Scientist: The target is a DUF6438 domain-containing protein from the Chryseobacterium group: MKYLFSLLFILGLMSCTTSQVSKYSAIEYQVGPCFGFCPTYKITIDSNRNAILEAEHFNFSEGGSKDDLNKPREGTFKANLSTEDYKKLVDATDAANIKTLNESYIDKRIMDASKVNLRVTFADGTKRDIAMSAGEKPKTLTDLTTLIDEIKQNQKWVKVK

The starting design is a nanobody: QVQLVETGGGLVQPGGSLRLSCAASGFTFSKRGMGWARQVPGKGLEWVSYINKDGATYYQDSVKGRFTISRDNAKSTVYLQMNSLKPEDTAVYYCATPLGYSGGALEGSSWGQGTQVTVSS

Backbone model:
């Protein structure tokens, strides 16, 4: 009797533990510098859905054209992602299978393209840094970077500096 | 195809002025942003100035107050007025238009052939 209760209790704890924690402690996306007219920024999103945007020159403002640098947004900004947006980010990050990616996807022929780094910190402290610059990329990686840009564009950012 | 042709470079003494022109063709000029970048000897390319489709202007800190970018949509031409020129402004100046962005990152630009500006005493 006592051993059966102890076994069920152990299984219950293991199940709760495995379902609670995001795989990723941080997802960081850094764009720039470049030699041309690129947005220069870094966005970091933690497992509590807190996002920090550190923006320099040529950032699009809310409502700006994706194909034109209309309204630069400069400074440090904070937001808290919705649970829906964070789930989309986690799902897209899972689909990209970060640990299996090449370390870089760079087309050296396009010298004025942005230098881009996607940095993923896993819950166990393991880190990957994927470098990109106009290179051919797996579709799931392109989908992830597109989603991160959509998140950057659609949050209710509050300037903190 | 997109074509960008710079003119107006030359040799000038420190404190002098030059006006660069960039004639554009092969795209709808009035709907695109335009910029100037420069290749400084021994360094990489660096942006100098940008003007968006609506006429808003941007300048690198080192040229603010000395350089003025403008555009004439009827002539499909962008200009760079350069005043109070310094030896460090010596460079090949390029006109460019960004081609597009993906994931919030520049995927490249179309560039002109460049025009030499030399500031020397």
């Amino acid at each position: 009797m006592k051993y059966l209760f102890s076994l069920l209790f152990i299984l219950g704890l293991m199940s709760c533990t495995t379902s609670q924690v995001s795989k990723y402690s941080a997802i960081e996306y850094q764009v720039g510098p470049c030699f041309g007219f690129c947005p220069t920024y870094k966005i970091t999103i933690d497992s509590n859905r807190n996002a920090i945007l550190e923006a320099e020159h040529f950032n699009f403002s809310e409502g700006g054209s994706k194909d034109d640098l209309n309204k630069p947004r400069e400074g440090t900004f904070k937001a808290n992602l919705s649970t829906e947006d964070y789930k989309k980010l986690v799902d897209a990050t899972d689909a990209a299978n970060i640990k299996t990616l090449n370390e870089s996807y760079i087309d050296k022929r396009i010298m004025d393209a942005s230098k881009v780094n996607l940095r993923v910190t896993f819950a166990d402290g393991t880190k990957r840094d994927i470098a990109m610059s106009a290179g051919e990329k797996p579709k799931t990686l392109t989908d992830l970077t597109t989603l991160i840009d959509e998140i950057k564009q659609n949050q209710k950012w509050v300037k903190v500096k | 195809q997109v074509q960008l042709v710079e003119t107006g470079g030359g040799l000038v003494q420190p404190g002098g002025s030059l006006r660069l022109s960039c004639a554009a063709s092969g795209f709808t000029f009035s709907k695109r942003g335009m910029g100037w970048a420069r290749q400084v000897p021994g360094k990489g390319l660096e942006w100098v100035s940008y003007i968006n489709k609506d006429g808003a202007t941007y300048y690198q800190d080192s040229v603010k107050g000395r350089f003025t970018i403008s555009r004439d949509n009827a002539k499909s031409t962008v200009y760079l007025q350069m005043n109070s020129l310094k030896p460090e402004d010596t460079a090949v100046y390029y006109c460019a238009t960004p081609l597009g962005y993906s994931g919030g990152a520049l995927e490249g630009s179309s560039w002109g052939q460049g025009t030499q500006v030399t500031v020397s005493s």

How does it sit?

Colleague: Every structure and outcome here is a computed estimate, presumably reasonable but never measured. Numbering runs sequentially along each chain, without an antibody scheme.

Binder W47, Y50, Y58 and P98 cover an aromatic patch formed by target F37 and F58. In CDR3, the G103 backbone hydrogen-bonds to target Y29 and Y41, while L106 rests against target C38 and pairs backbones with target S114. Binder S109 and W111 hydrogen-bond to target D112.

Scientist: How would you characterise the effect of G35→M + G100→H + G103→T + G108→Y?

Colleague: Predicted binding suffers badly, and no reliable pose emerges. Binder G103 bonds through its backbone, G35 grazes target F37, and G108 lies near target D112. Side chains may crowd these close approaches, but no single change can be blamed. The start remains the working design.

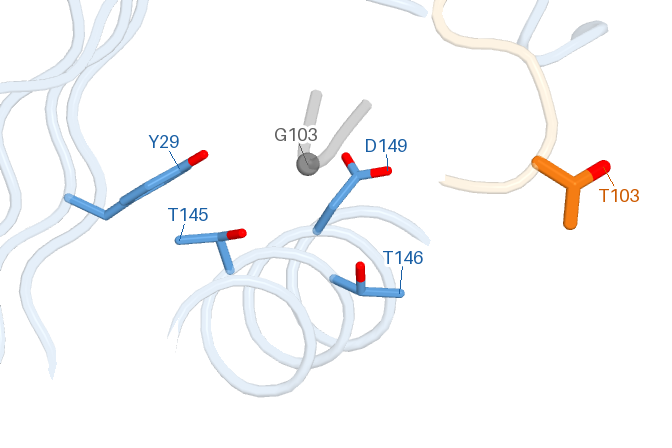
G103→T is laid onto the earlier pose, with the old residue gray, the new side chain orange, and target Y29, T145, T146 and D149 blue. Throughout, dashed lines are the polar contacts of just the one model drawn; the text counts only contacts that most of the models share.

Scientist: Rate T57→R + S102→W + L106→V + S109→T: helps, hurts, or neutral?

Colleague: It helps, by prediction, and this candidate becomes the working design. Binder S102 has no stable partner, whereas tryptophan spreads across target V116, M132, S133, A134, K137 and T145. V106 preserves leucine's contacts. T109 keeps bonding to target D112, packs against it, and pairs backbones with target M111 and D112. Position 57 stays out of steady contact.

Burying a large ring and pairing more backbone are plausible gains, though this candidate cannot separate them.

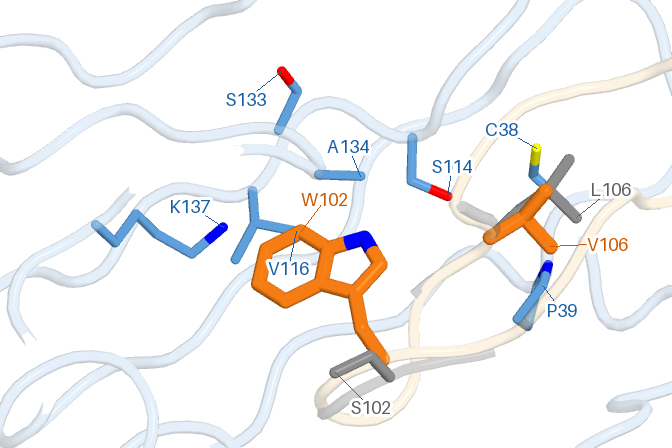
L106→V and S102→W appear with target C38, S114, V116, A134 and K137.

Scientist: Does Y50→W + V106→T + G108→V + T109→K hold onto the target as well as before?

Colleague: No, it is predicted to hold far less well, and its placement is uncertain. In the working design, Y50 meets target F37 and F60, and T109 fits against target D112. Lysine complements aspartate's charge but may be too long there, although any of these changes could be responsible.

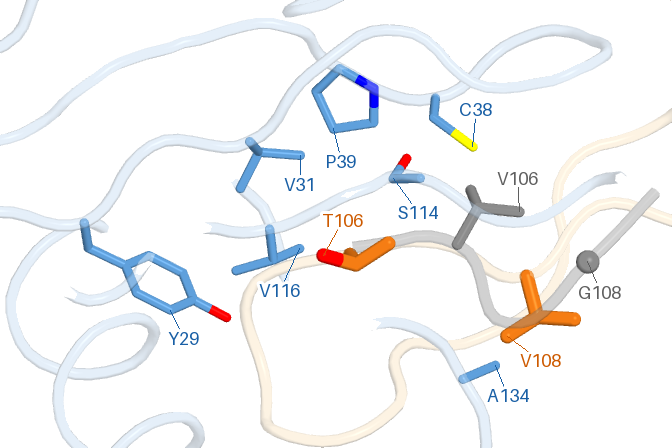
V106→T and G108→V appear with target V31, C38, S114 and A134.

Scientist: What is the effect of Y50→E + R57→K + P98→N + G104→N?

Colleague: Modelled binding falls sharply, leaving no trustworthy pose. Glutamate puts a charge where tyrosine meets the target's phenylalanines, and asparagine may disturb the G104 backbone, which bonds to target Y41. Neither explanation is isolated.

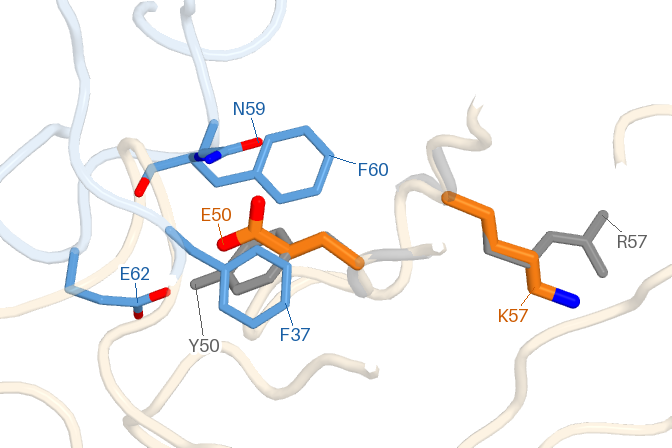
Y50→E and R57→K are laid onto the earlier pose beside target F37, F60 and E62.

Scientist: Does G33→A help, hurt, or do neither?

Colleague: It hurts predicted binding greatly. Neither residue at this CDR1 position steadily touches the target, yet binder T109 loses bonds to the backbone of target M111 and D112. Local contacts don't explain it; perhaps the added methyl disturbs the binder's own loops.

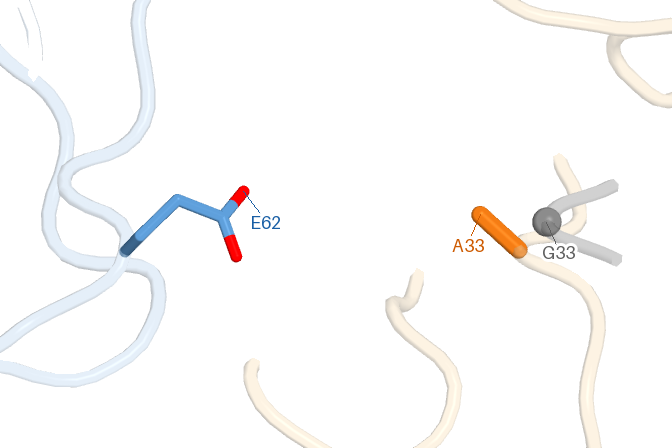
G33→A appears with target E62.

Scientist: Does the Y50→R candidate hold on equally well?

Colleague: No, its expected hold is much weaker. Arginine lies against target F37 and F58, bonds to the F37 backbone and forms a salt bridge with target E62. However, binder positions 50 and 58 both lose their packing against target F60. The new polar contacts apparently cannot replace tyrosine's fit.

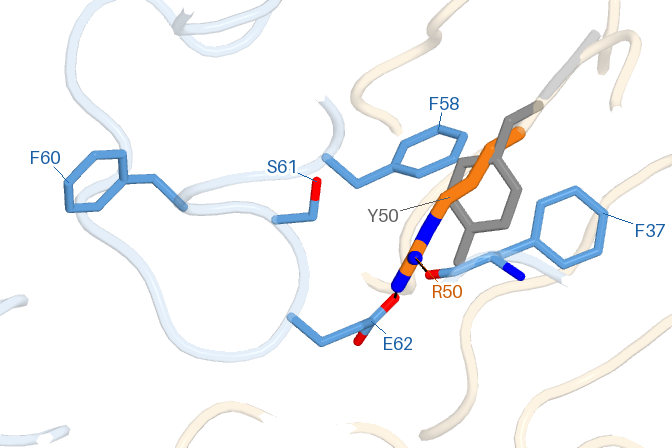
Y50→R appears with target F37, F58, F60 and E62.

Scientist: Characterise D54→Y + A96→L + W102→H + E107→V.

Colleague: Computed binding suffers heavily, with no dependable placement. Histidine offers less surface than W102, leucine may crowd the spot where binder A96 meets target F37, and valine replaces the glutamate touching target A134. Their individual effects are unknown.

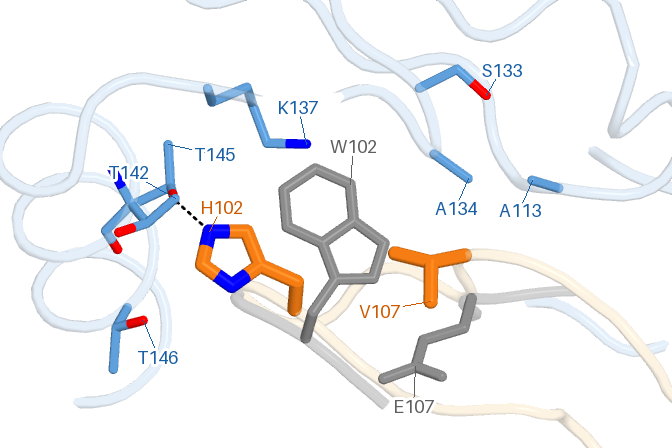
W102→H and E107→V appear with target S133, A134, K137 and T145.

Scientist: How do you rate G35→K + V106→M + G108→A + T109→A?

Colleague: It hurts severely in the prediction, and the pose is unresolved. Alanine removes the T109 hydroxyl that bonds to target D112. The other changes add bulk near target F37, C38 and A113, so lost bonding and crowding are both possible.

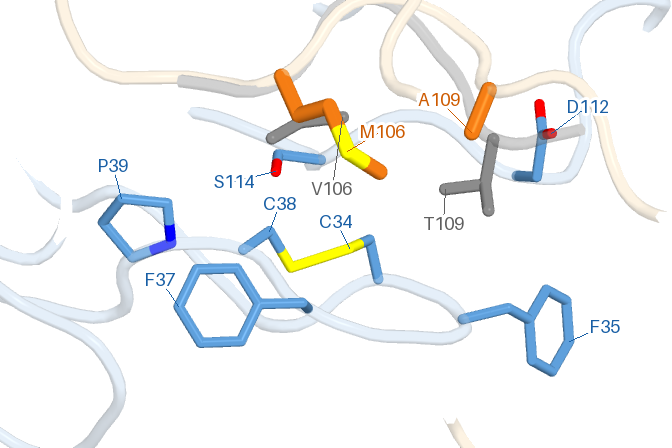
V106→M and T109→A appear with target C34, C38, D112 and S114.

Scientist: With Y50→P, is the hold as good as before?

Colleague: No, it is predicted to be far poorer. Proline still touches target F37 and F60 and adds F58, so the partners alone don't explain it. It lacks an aromatic face and may distort the binder's strand. Binder T109 also loses a bond to the backbone of target D112.

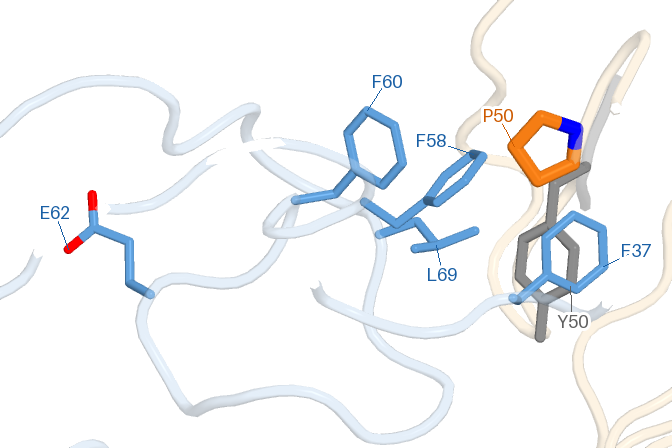
Y50→P appears with target F37, F58 and F60.

Scientist: What does Y50→M do to binding?

Colleague: Predicted binding suffers greatly. Methionine gives up the packing against target F37 and F60 and only brushes target F58 and S61. Binder T109 also loses bonds to target M111 and D112. A flexible hydrophobic chain seems a poor substitute for tyrosine's rigid ring.

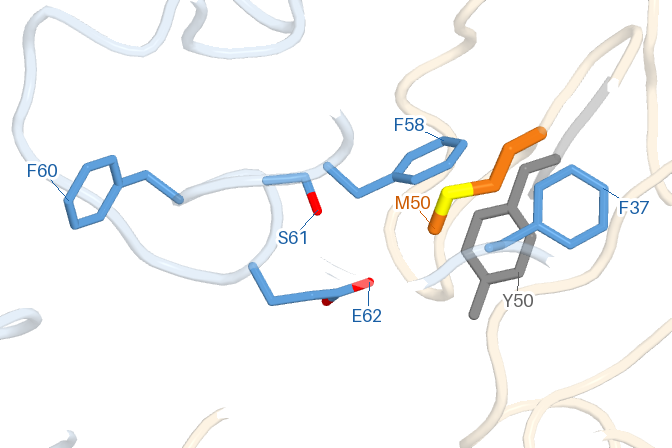
Y50→M appears with target F37, F58, F60 and S61.

Scientist: Rate Y101→L: helps, hurts, or neutral?

Colleague: It hurts, by a large computed margin. Neither the working design's tyrosine nor the leucine has a lasting target contact, so the contacts offer no explanation. Y101 might support the shape of CDR3 beside W102.

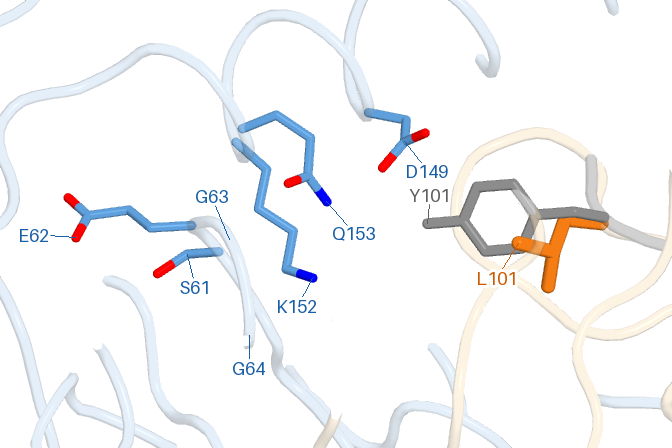
Y101→L appears with target E62, D149, K152 and Q153.

Scientist: Does V106→Y hold the target as well as the working design?

Colleague: No, the modelled hold is much weaker. Tyrosine keeps target C38, reaches target C34 and retains the backbone pairing with target S114, but loses the other bond to that serine. Binder T109 also loses part of its grip on target M111 and D112. The bulky ring may displace the loop.

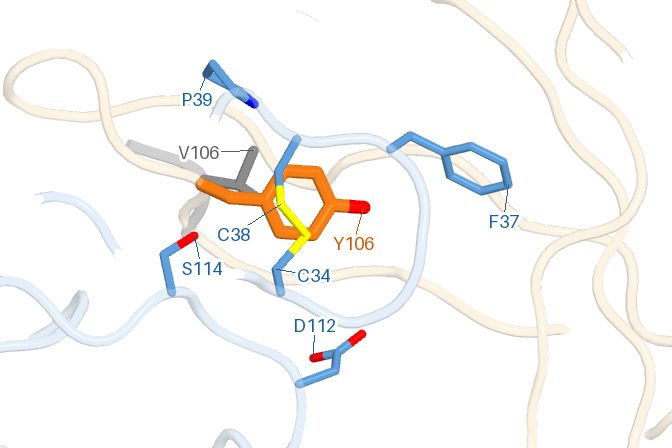
V106→Y appears with target C34, C38, D112 and S114.

Scientist: Describe the effect of G33→R + A56→M + W102→Q + G108→S.

Colleague: Expected binding drops steeply, and the pose shifts. Binder R33 forms a salt bridge with target E62, as binder E107 does with target K137. Q102 hydrogen-bonds to target T142, T145 and T146. But tryptophan's broad packing disappears, binder Y50 and Y58 leave target F60, and binder A96 leaves target F37. Exposed polar bonds compete with water and probably repay little of that loss.

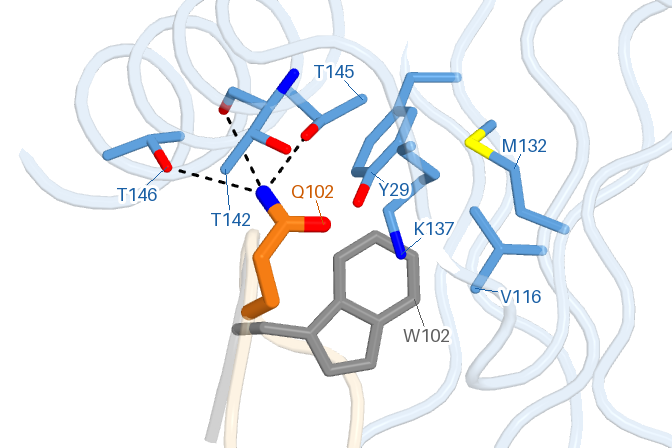
W102→Q appears with target V116, M132, T142, T145 and T146.

Scientist: Is V106→P helpful, harmful, or neutral?

Colleague: Very harmful in the prediction, with no convincing pose. Valine pairs backbones with target S114. Proline has no amide hydrogen to donate and restricts the backbone's shape, which probably prevents that pairing.

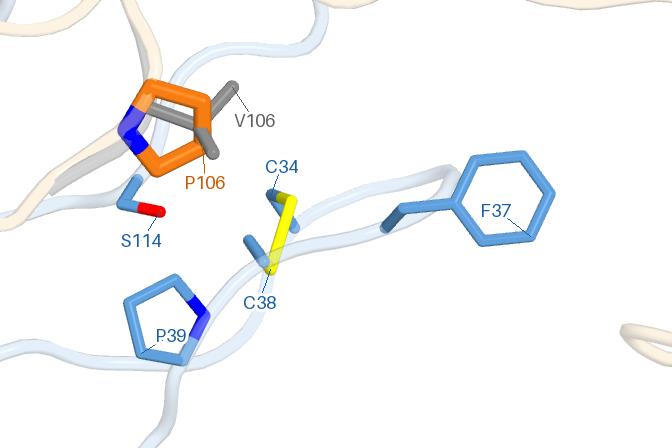
V106→P appears with target C38, P39 and S114.

Scientist: Does the Y50→L candidate hold on as well as before?

Colleague: No, it is predicted to hold far less well. Leucine keeps target F37 but trades target F60 for F58, and binder T109 loosens from target M111 and D112. As with methionine, hydrophobicity without tyrosine's shape seems insufficient.

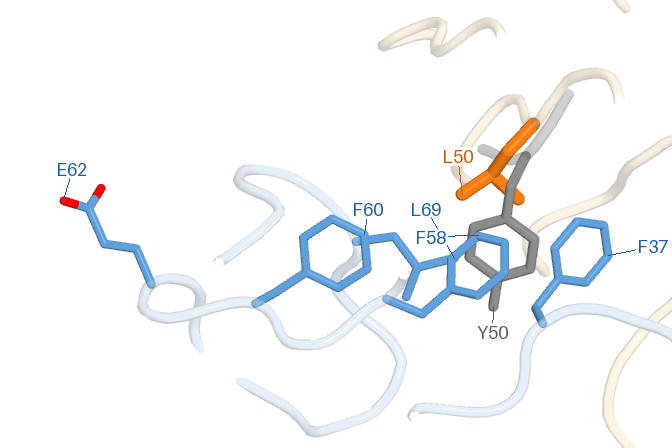
Y50→L appears with target F37, F58 and F60.

Scientist: How does G33→R + Y58→I + G104→L + T109→Q affect binding?

Colleague: Computed binding suffers badly, and the binder cannot be placed reliably. The changes replace Y58's ring against target F58 and F60, the glycine bonding to target Y41, and the threonine fitted to target D112. Position 33 is also suspect, given the alanine result, but the causes remain entangled.

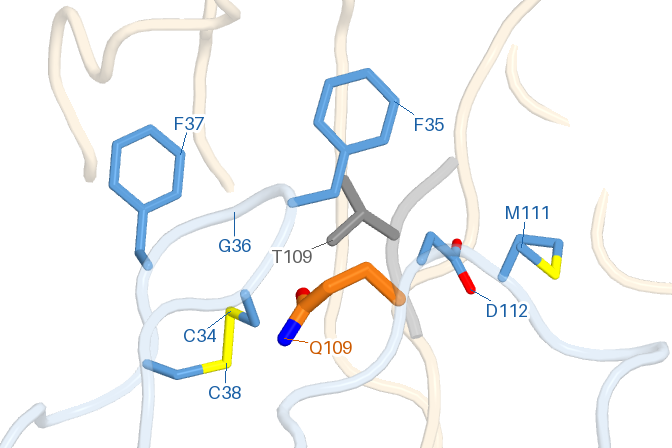
T109→Q appears with target F35, M111 and D112.

Scientist: What is your rating of Y58→S?

Colleague: It helps predicted binding, and this candidate becomes the working design. Tyrosine lies against target F58 and F60, whereas serine merely grazes F60. In exchange, binder N52 and the D54 backbone hydrogen-bond to target N70, and binder W47 gains target H57. Removing the ring may let CDR2 settle more favorably, so a residue that makes contacts can still be worth replacing.

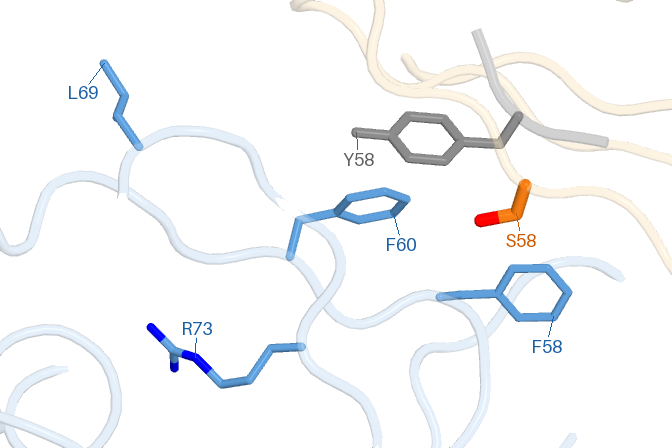
Y58→S appears with target F58, F60, L69 and R73.

Scientist: Does W102→G + V106→G + E107→R + T109→F hold on as well as that design?

Colleague: No, its predicted hold is far weaker, with no settled pose, so these changes are dropped. The glycines remove side chains that cover the target's V116 and M132 patch and its C38. Arginine reverses a charge beside target A134, and phenylalanine lacks threonine's hydroxyl for target D112. Any of these could contribute.

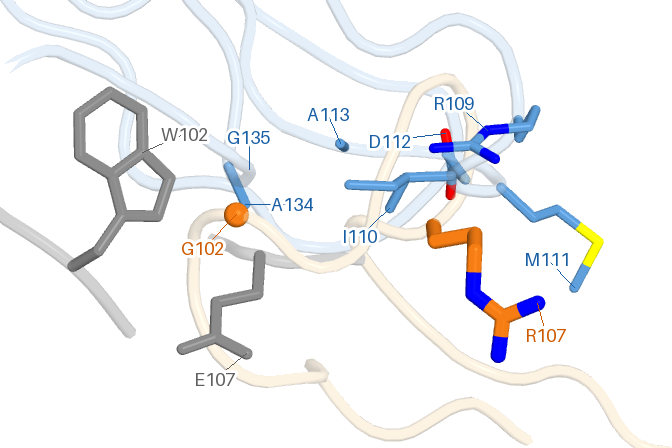
W102→G and E107→R are laid onto the earlier pose beside target D112, A113 and A134.

Scientist: Which design comes out best overall?

Colleague: The one carrying T57→R + Y58→S + S102→W + L106→V + S109→T. It is predicted to bind far better than the start, with a confidently modelled interface: QVQLVETGGGLVQPGGSLRLSCAASGFTFSKRGMGWARQVPGKGLEWVSYINKDGARSYQDSVKGRFTISRDNAKSTVYLQMNSLKPEDTAVYYCATPLGYWGGAVEGTSWGQGTQVTVSS

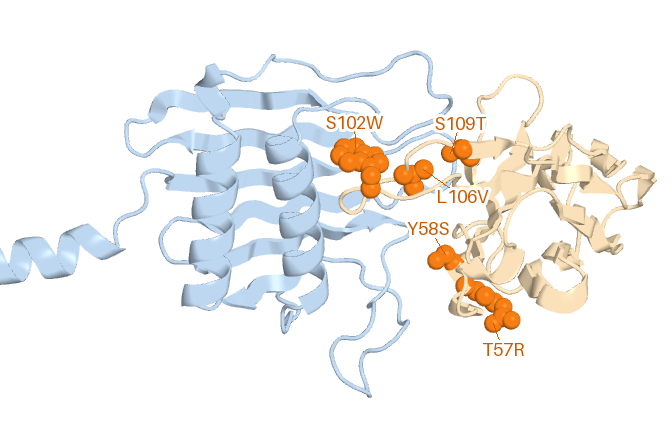
The whole final complex shows the target in pale blue and the binder in pale orange, with side chains that differ from the start as orange spheres.

Scientist: What does this target want from a binder?

Colleague: The predictions favor a CDR3 that combines broad packing with backbone pairing. That means tryptophan at 102 against the target's V116 and M132 patch, a compact aliphatic residue at 106 beside target C38 and S114, and threonine at 109 against target M111 and D112. Those choices arrive together, so their shares of the gain are unknown. Binder G103 and G104 supply further backbone bonds, and W111 bonds to target D112.

At the target's F37, F58 and F60 patch, the favored design keeps W47 and Y50, with a small serine at 58 and neighboring CDR2 residues bonding to target N70.

The predictions argue against replacing binder Y50, putting proline or tyrosine at 106, or trading packing for salt bridges. They also favor keeping binder G33 and Y101, even without steady target contacts.